The edge of a β-strand poses a mixed chemical problem: a partner has to match its backbone hydrogen bonds while fitting side chains to the surfaces on either side. In this target, an HK97 gp10 family phage protein from Clostridium, the strand lies between hydrophobic helix faces and an acidic loop. The binder is an 85-residue minibinder. All structures and outcomes here are computed predictions, and none has been tested experimentally.

Target sequence: MIELNNIDELIEGLENSDEDFEEKFEDELSKLAYEFLEKLVERTSIRNGEEVRESWIIGPIVRDEEGWHIQVYNTSKLAKSMEYGYRTTDVSQNITLFVPGNHMMRISLEEFNNDLNSEVVTWLKNFWKGEFDGNL

Starting binder: DPDTLRAFIIVERDGNTAYIYVLAGDGEGNFLAQIENAVSRMANVLSSDVDSDDDDSEDRERRLRRLLRRLRRYLRIFRRYRRRR

Here is the predicted structure of the unmutated complex.
Amino acid sequence: MIELNNIDELIEGLENSDEDFEEKFEDELSKLAYEFLEKLVERTSIRNGEEVRESWIIGPIVRDEEGWHIQVYNTSKLAKSMEYGYRTTDVSQNITLFVPGNHMMRISLEEFNNDLNSEVVTWLKNFWKGEFDGNL
Amino acid sequence: DPDTLRAFIIVERDGNTAYIYVLAGDGEGNFLAQIENAVSRMANVLSSDVDSDDDDSEDRERRLRRLLRRLRRYLRIFRRYRRRR
């Protein structure tokens, strides 16, 4: 979890110079979602085919009274089995086997959360300067 | 599908402070378990300091209120992506 202080002062400064603060802020949130997606894709195995790796989706940015959220999800029915693992039966040996999960979501989330502080500070500093994409 | 493997990148405003965090799961059960664990950890912190008379009670109350707001927000977001029935 990241804590950003003095956000009202940042918002007021940008609003005095640029009325599209919300659009620029949402662009930076989209970049964070793509960075998370890149970690997910990199960790999603294709040993059993490409379906799961190719099924990651970044949803739309949603704003409500308390802030924003963005979902990142997988549309493949196989994604849960790959994440957590599954049990199967070896009919030839009449036994139950457990196939361990890859935990691509959990590990990517942990890595992303570890990196989030430095990335947020970097894009906030650029955003505050008004020079990042701000050649308006 | 409500059982889709998904994560939410959440930006929450609390006054002059913004919080950014990520929660992940594959359905309501896994997301609720994450929230229940967080609530239980906060309740343990509050219980361990019950006989304390220091200034930390305001900090513990602030953390509890923040946790409860996250739970409410999480459940509202979660319901948006669930089938009603």

Each mutant is built on the best design so far, the template, and compared with it. Edits always refer to binder residues.

## Mutant 1

In p.Asn16Ile/p.Arg76Lys, the original loop residue Asn16 hydrogen-bonds to the backbone of target Asn6, Ile7 and Asp8, and Arg76, in the second helix, forms a salt bridge with target Glu66. The mutant ranks far lower, with no reliable binding mode predicted. Isoleucine cannot make side-chain hydrogen bonds and lysine has a shorter reach than arginine, so either edit could be responsible.

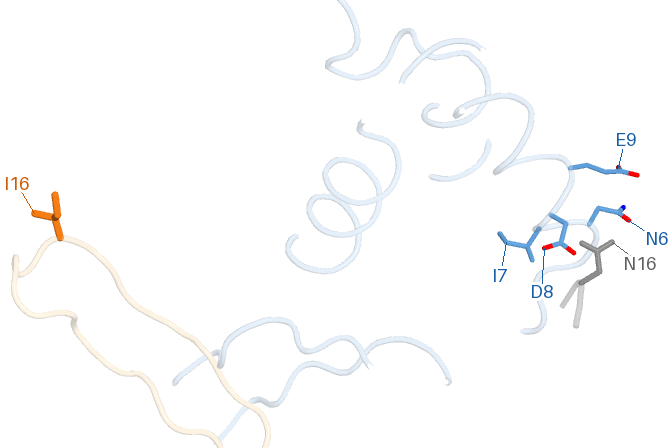
The p.Asn16Ile edit, overlaid on the template's pose near target Asn6, Ile7 and Asp8, with the old side chain gray, the new one orange and target residues blue. Each close-up shows one of several predicted models, with close polar atoms joined by dashes; a bond that most other predictions lack is treated as absent in the text.

## Mutant 2

The edits p.Glu12Lys/p.Tyr19Phe change a first-strand glutamate that grazes target Glu66 and a second-strand tyrosine lying against target Met1 and Glu3. This pair ranks lower. Its placement is uncertain, so the charge reversal and the lost hydroxyl cannot be judged separately.

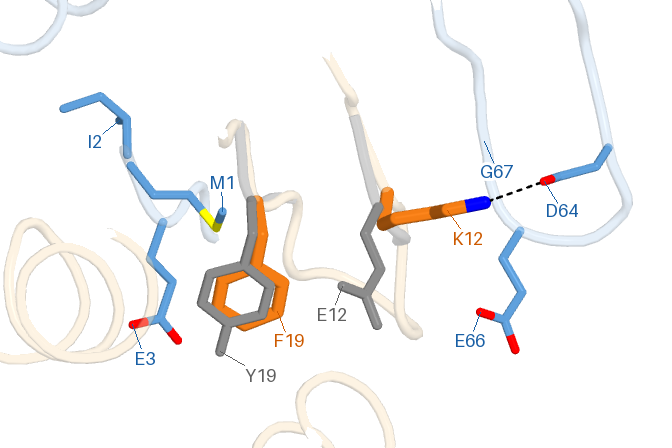
The p.Glu12Lys/p.Tyr19Phe edits, with target Met1, Glu3 and Glu66.

## Mutant 3

Before p.Leu5Glu/p.Ile77Ser, loop residue Leu5 nestles among target Ala79, Glu83, Tyr84 and Met105, and Ile77 in the second helix touches target His69. The result ranks much lower and has no dependable pose. A carboxylate in a largely nonpolar niche, beside another glutamate, is a plausible cause, though the serine may contribute.

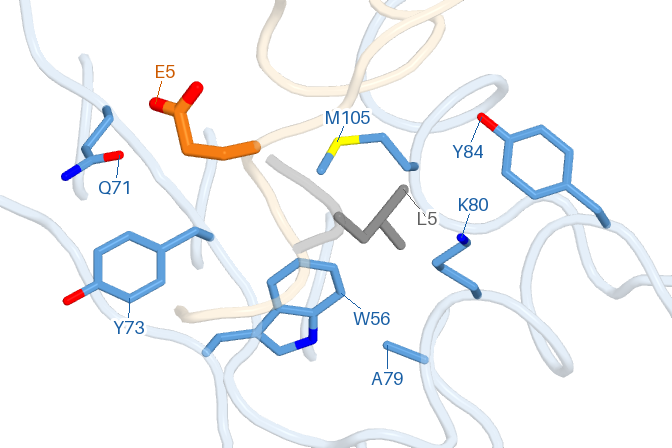
The p.Leu5Glu edit, overlaid on the template's pose near target Ala79, Tyr84 and Met105.

## Mutant 4

With p.Arg6Tyr/p.Leu67Phe, the interface residue replaced is first-strand Arg6, which hydrogen-bonds to target Gln71 and rests on target Tyr73. Helical Leu67 has no lasting contact. The mutant ranks lower. Tyr6 leans on the same target residues without the hydrogen bond, suggesting that ring packing is a poor substitute. Phe67 stays off the interface.

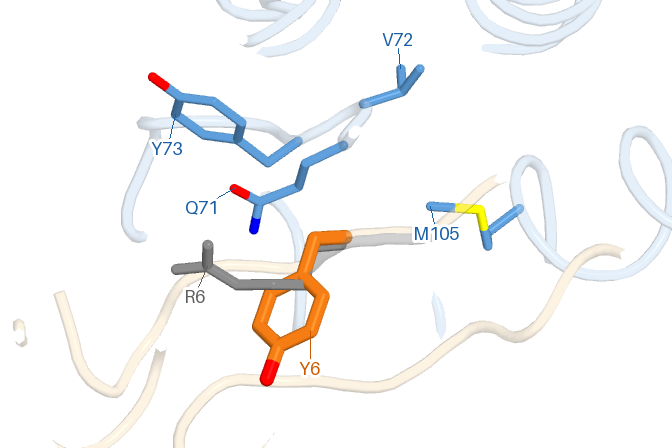
The p.Arg6Tyr edit, with target Gln71 and Tyr73.

## Mutant 5

The pair p.Ala18Tyr/p.Ile77Gln alters second-strand Ala18, which pairs with the backbone of target Leu4 and touches target Ile7, along with Ile77, the neighbor of target His69. It ranks higher and becomes the template.

The binder shifts, giving up several contacts near the target's N-terminus. Tyr18 now sits among target Ile11, Phe21, Phe25 and Trp68, while Gln77 makes no persistent contact. A large ring probably fills an aromatic patch that alanine cannot reach, although the edits are not tested apart.

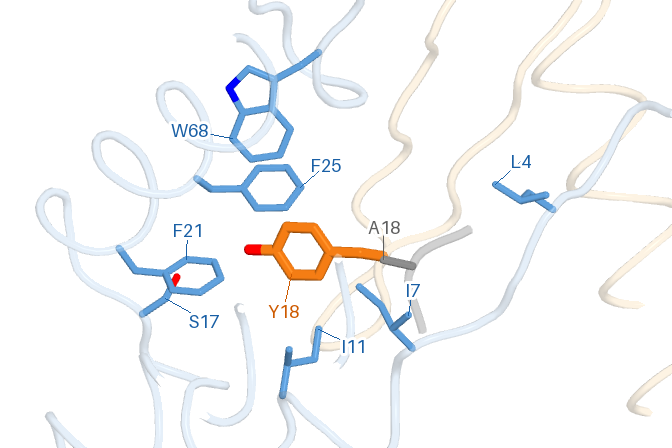
The p.Ala18Tyr edit, with target Ile11, Phe21, Phe25 and Trp68.

## Mutant 6

In p.Glu12Lys/p.Met42Arg, Glu12 starts at the margin of target Glu66, and loop residue Met42 has no regular target partner. The combination ranks lower, even though Lys12 forms a salt bridge with target Glu66 and Arg42 brushes target Trp128. The pose moves, separating binder Leu5 from target Tyr84 and binder Tyr18 from target Ile11. The lost packing may outweigh the new ion pair.

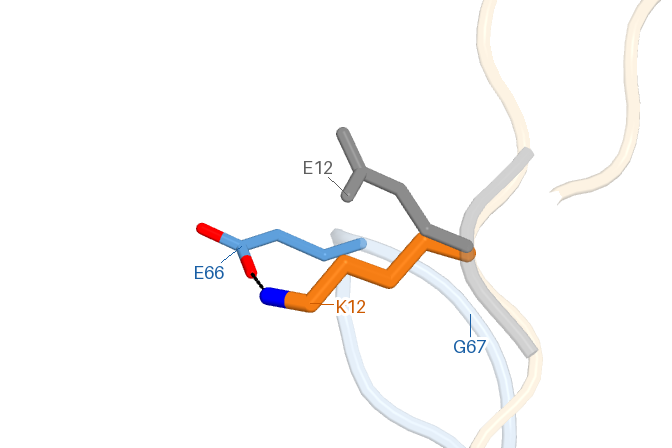
The p.Glu12Lys edit, with target Glu66 and Gly67.

## Mutant 7

The edits are p.Ile9Leu/p.Phe31Pro. First-strand Ile9 pairs with the backbone of target Ile70 and contacts target Leu29, Ala33, Ile70 and Phe112, whereas Phe31 in the first helix is off the interface. The mutant ranks far lower, and no convincing complex emerges. Proline lacks a backbone NH and may disrupt the helix, making it the likelier cause.

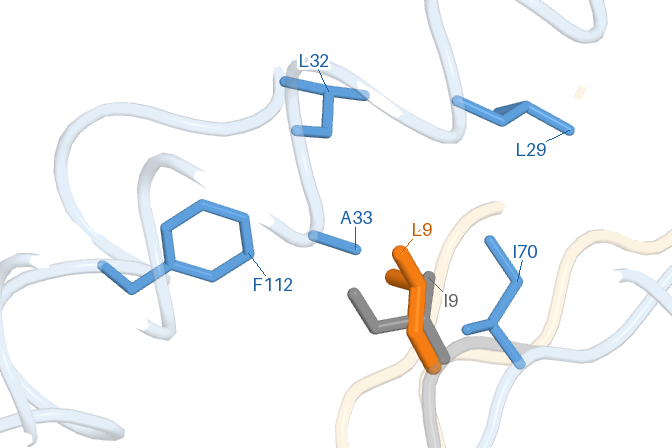
The p.Ile9Leu edit, with target Leu29, Ala33, Ile70 and Phe112.

## Mutant 8

Neither loop residue changed by p.Met42Arg/p.Ala43Gly has a stable target contact. This mutant ranks higher, and both edits enter the template. The new residues also stay clear of the target, and binder Ile9 loses some packing, so contacts do not explain the gain. Since p.Met42Arg is also in mutant 6, that earlier drop more likely involves Lys12.

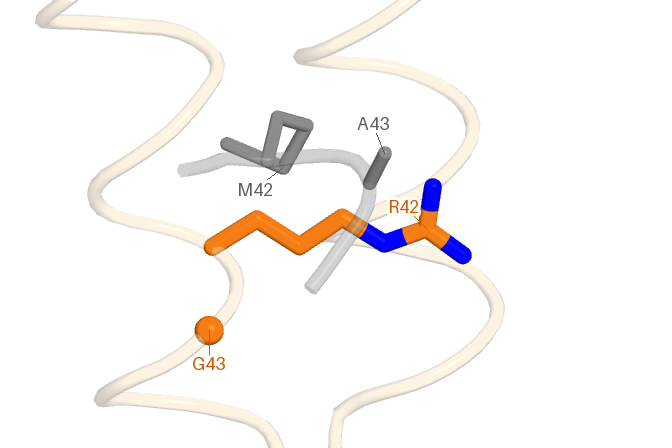
The p.Met42Arg/p.Ala43Gly edits, with no target residue near enough to show.

## Mutant 9

The pairing p.Arg6Tyr/p.Ile9Leu replaces the arginine bonded to target Gln71 and the isoleucine now resting on target Ala33 and Phe112. It ranks below the template. In a shifted pose, Leu9 keeps its backbone pairing and meets target Leu29 and Phe112, while Tyr6 touches only target Tyr73. As in mutant 4, the missing bond to target Gln71 may matter.

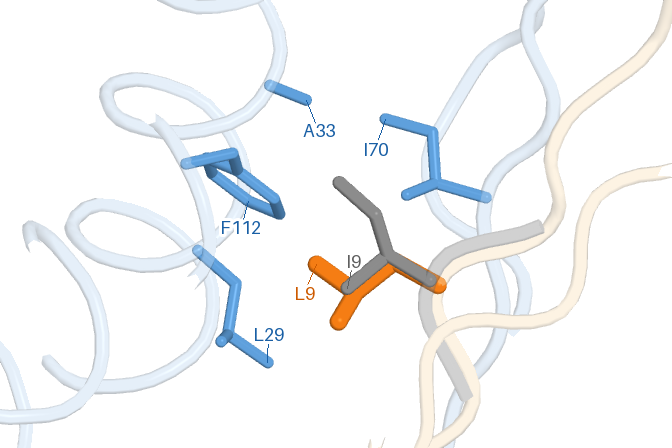
The p.Ile9Leu edit, with target Leu29, Ala33, Ile70 and Phe112.

## Mutant 10

For p.Asn37Leu/p.Val50Tyr, neither Asn37 in the first helix nor Val50 in a loop consistently touches the target. The mutant ranks about level, and the template stays. Leu37 reaches target Leu116 and Asn117, and Tyr50 reaches target Glu110 and Asn113. However, the binder moves, and its Tyr18 leaves target Trp68 while its Leu5 leaves target Tyr84. Gains and losses seem to cancel.

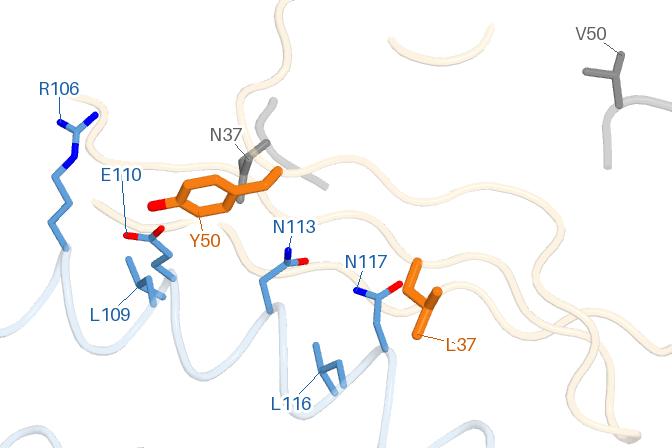
The p.Asn37Leu/p.Val50Tyr edits, with the old binder overlaid on the new pose near target Glu110, Asn113, Leu116 and Asn117.

## Mutant 11

Both edits in p.Tyr19His/p.Leu23Lys fall on the second strand, where Tyr19 no longer holds a target contact and Leu23 just skims target Leu109. The design ranks much lower and cannot be placed with confidence. With so little direct contact at stake, the more polar residues may be unsettling the binder's own fold.

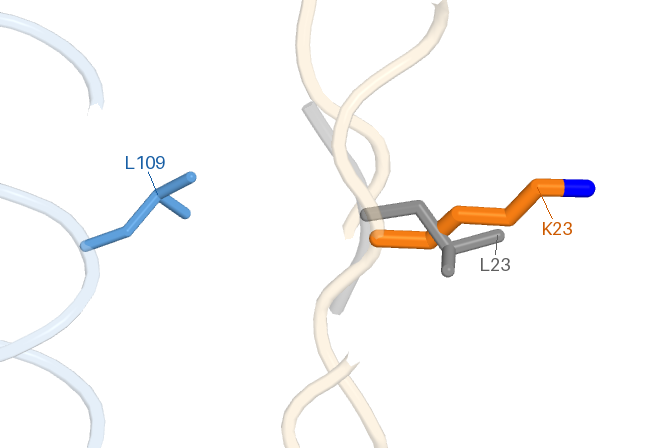
The p.Leu23Lys edit, with target Leu109.

## Mutant 12

In p.Arg6Tyr/p.Thr17Ile, Arg6 engages target Gln71 and Tyr73, and second-strand Thr17 lightly touches target Ile7. The mutant ranks lower. The pose shifts, Tyr6 only grazes target Val72, Tyr73 and Met105, and Ile17 finds no partner. Tyr6 has now accompanied a drop with three different companion edits, which suggests that arginine suits this polar face better.

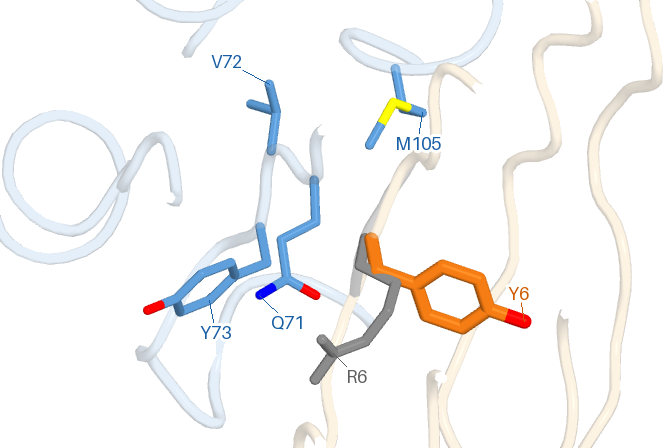
The p.Arg6Tyr edit, with target Gln71, Val72, Tyr73 and Met105.

## Mutant 13

The edits p.Arg70Gly/p.Phe78Ala trim the second helix, where Arg70 lies against target Glu66 and Phe78 brushes target Gln71. This design ranks lower. Neither small residue keeps a contact, the binder moves, and its Tyr74 loses a hydrogen bond to target Asp64. Removing positive charge beside the acidic loop may hurt, and glycine could also loosen the helix.

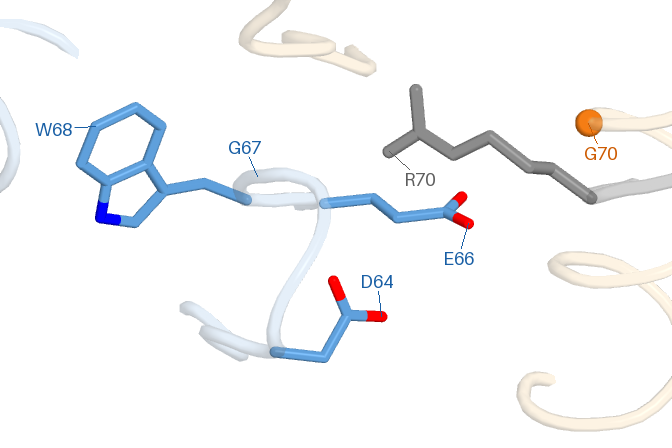
The p.Arg70Gly edit, with target Asp64, Glu66 and Trp68.

## Mutant 14

Ahead of p.Tyr74Arg/p.Tyr81Phe, helical Tyr74 hydrogen-bonds to target Asp64 and rests on target His69, while loop residue Tyr81 has no firm contact in this template. The pair ranks lower. Arg74 still touches target His69 but makes no salt bridge with target Asp64, and Phe81 remains unengaged. The placement of the Tyr74 hydroxyl may count for more than added charge.

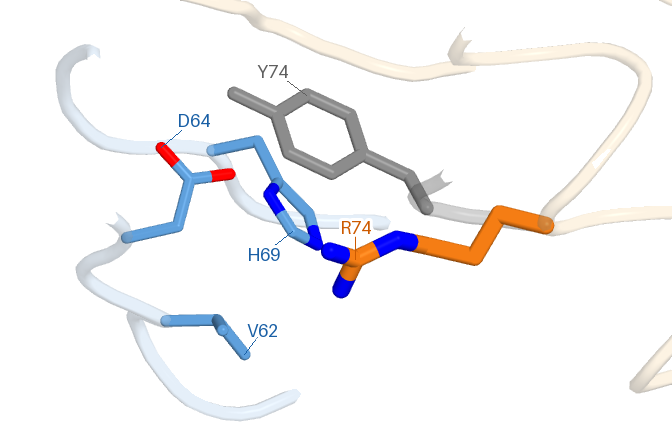
The p.Tyr74Arg edit, with target Val62, Asp64 and His69.

## Mutant 15

The edits p.Glu12Tyr/p.Asn16Arg act at the rim, with Glu12 just reaching target Glu66 and Asn16 just reaching target Ile11 and Leu14. The mutant ranks lower. In the altered pose, Tyr12 settles against target Glu66 and Arg16 has no steady partner. These contacts give no clear reason for the drop.

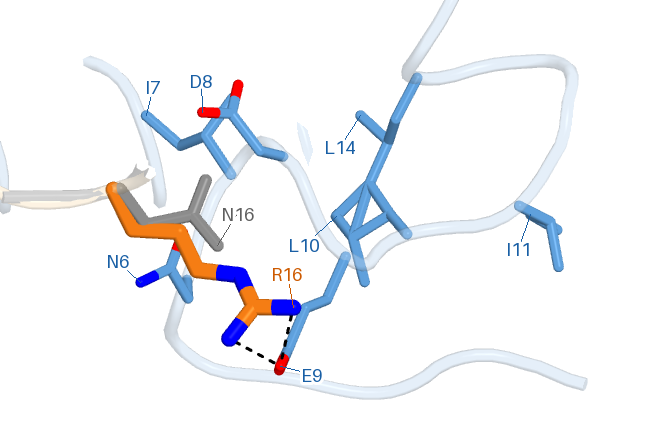
The p.Asn16Arg edit, with target Asp8, Glu9, Ile11 and Leu14.

## Mutant 16

In p.Ile10Asp/p.Arg73Lys, first-strand Ile10 lies on target His69, and helical Arg73 forms salt bridges with target Asp64 and Glu66. The design ranks far lower. Both new residues keep those contacts, but the binder shifts, pulling its Val11 from target Leu29 and its Tyr18 from target Phe25. Aspartate is a poor strand former and may weaken the pairing edge, though the lysine cannot be excluded.

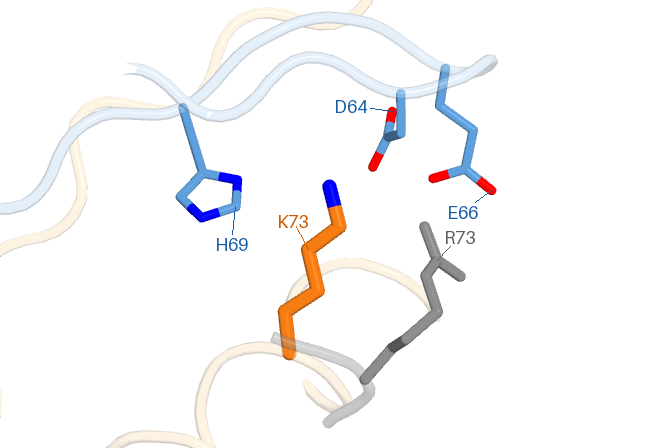
The p.Arg73Lys edit, with target Asp64, Glu66 and His69.

## Mutant 17

With p.Phe8Leu/p.Asn16Val, the starting points are first-strand Phe8 on target Gln71 and Asn16 at the fringe of target Ile11 and Leu14. This mutant ranks lower. Leu8 still meets target Gln71 and Val16 holds no contact, while a shift takes binder Ile10 off target His69. The smaller leucine may cover the strand less well, or Asn16, whose every replacement accompanies a drop, may help shape the turn.

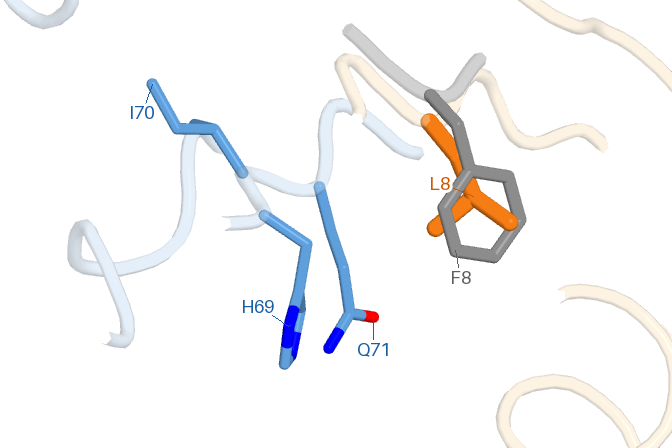
The p.Phe8Leu edit, with target His69, Ile70 and Gln71.

## Mutant 18

The edits p.Ile9Leu/p.Val39Ile change Ile9, which touches target Ala33 and Phe112, and Val39, a first-helix residue without a steady target contact. The mutant ranks higher and becomes the template.

Leu9 retains only its backbone pairing with target Ile70, and Ile39 stays off the interface. Elsewhere, binder Val22 gains contact with target Asn113 and binder Asp26 hydrogen-bonds to target Tyr84. Subtle repacking may be responsible, but neither edit can take the credit alone. Leucine is evidently tolerated here, pointing to the companion edits in mutants 7 and 9.

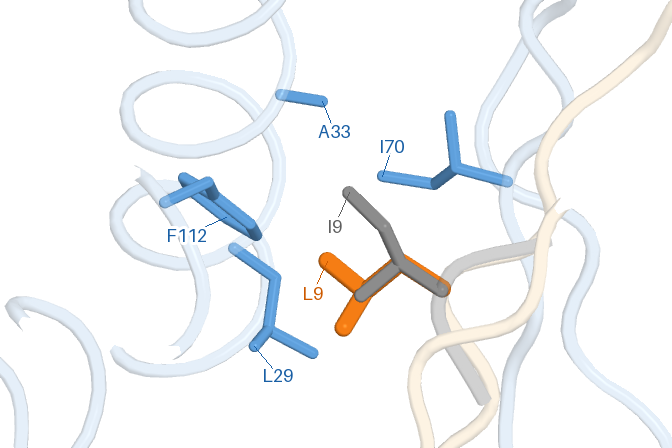
The p.Ile9Leu edit, with target Leu29, Ala33, Ile70 and Phe112.

## What the predictions favor

The best design is mutant 18, carrying p.Ile9Leu/p.Ala18Tyr/p.Val39Ile/p.Met42Arg/p.Ala43Gly/p.Ile77Gln. It ranks far higher than the starting binder and has a confidently predicted interface.

Final binder: DPDTLRAFLIVERDGNTYYIYVLAGDGEGNFLAQIENAISRRGNVLSSDVDSDDDDSEDRERRLRRLLRRLRRYLRQFRRYRRRR

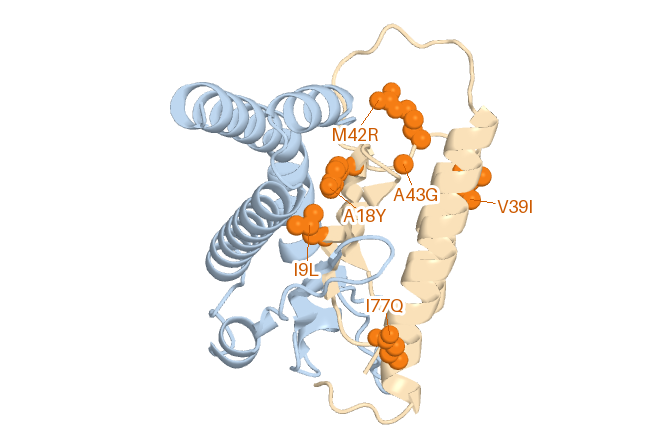
The final complex, with the target pale blue, the binder pale orange and side chains that differ from the start as orange spheres.

The predictions favor a binder whose residues 5, 7, 9, 11 and 13 pair with the target's backbone from Asn74 back to Glu66. Nonpolar side chains flank this pairing: binder Leu5 by target Tyr84 and Met105, binder Val11 by target Leu29 and Trp68, and isoleucine or leucine at binder position 9. On the second strand, a large aromatic at position 18 suits target Phe21, Phe25 and Trp68, while binder Ile20, Val22 and Ala24 cover the target helix from Met105 to Val120.

On the more polar face, the favored binder residues are Arg6 for target Gln71, Phe8 and Ile10 over target His69, and Arg70, Arg73 and Tyr74 for target Asp64 and Glu66.

Lower-ranking designs argue against acids at binder positions 5 and 10, tyrosine at 6, lysine at 23, proline or glycine in the helices, and replacing Glu12, Asn16 or Tyr19. Each warning is an inference from paired edits. In these models, a new contact at the rim brings no net gain when it displaces the central packing.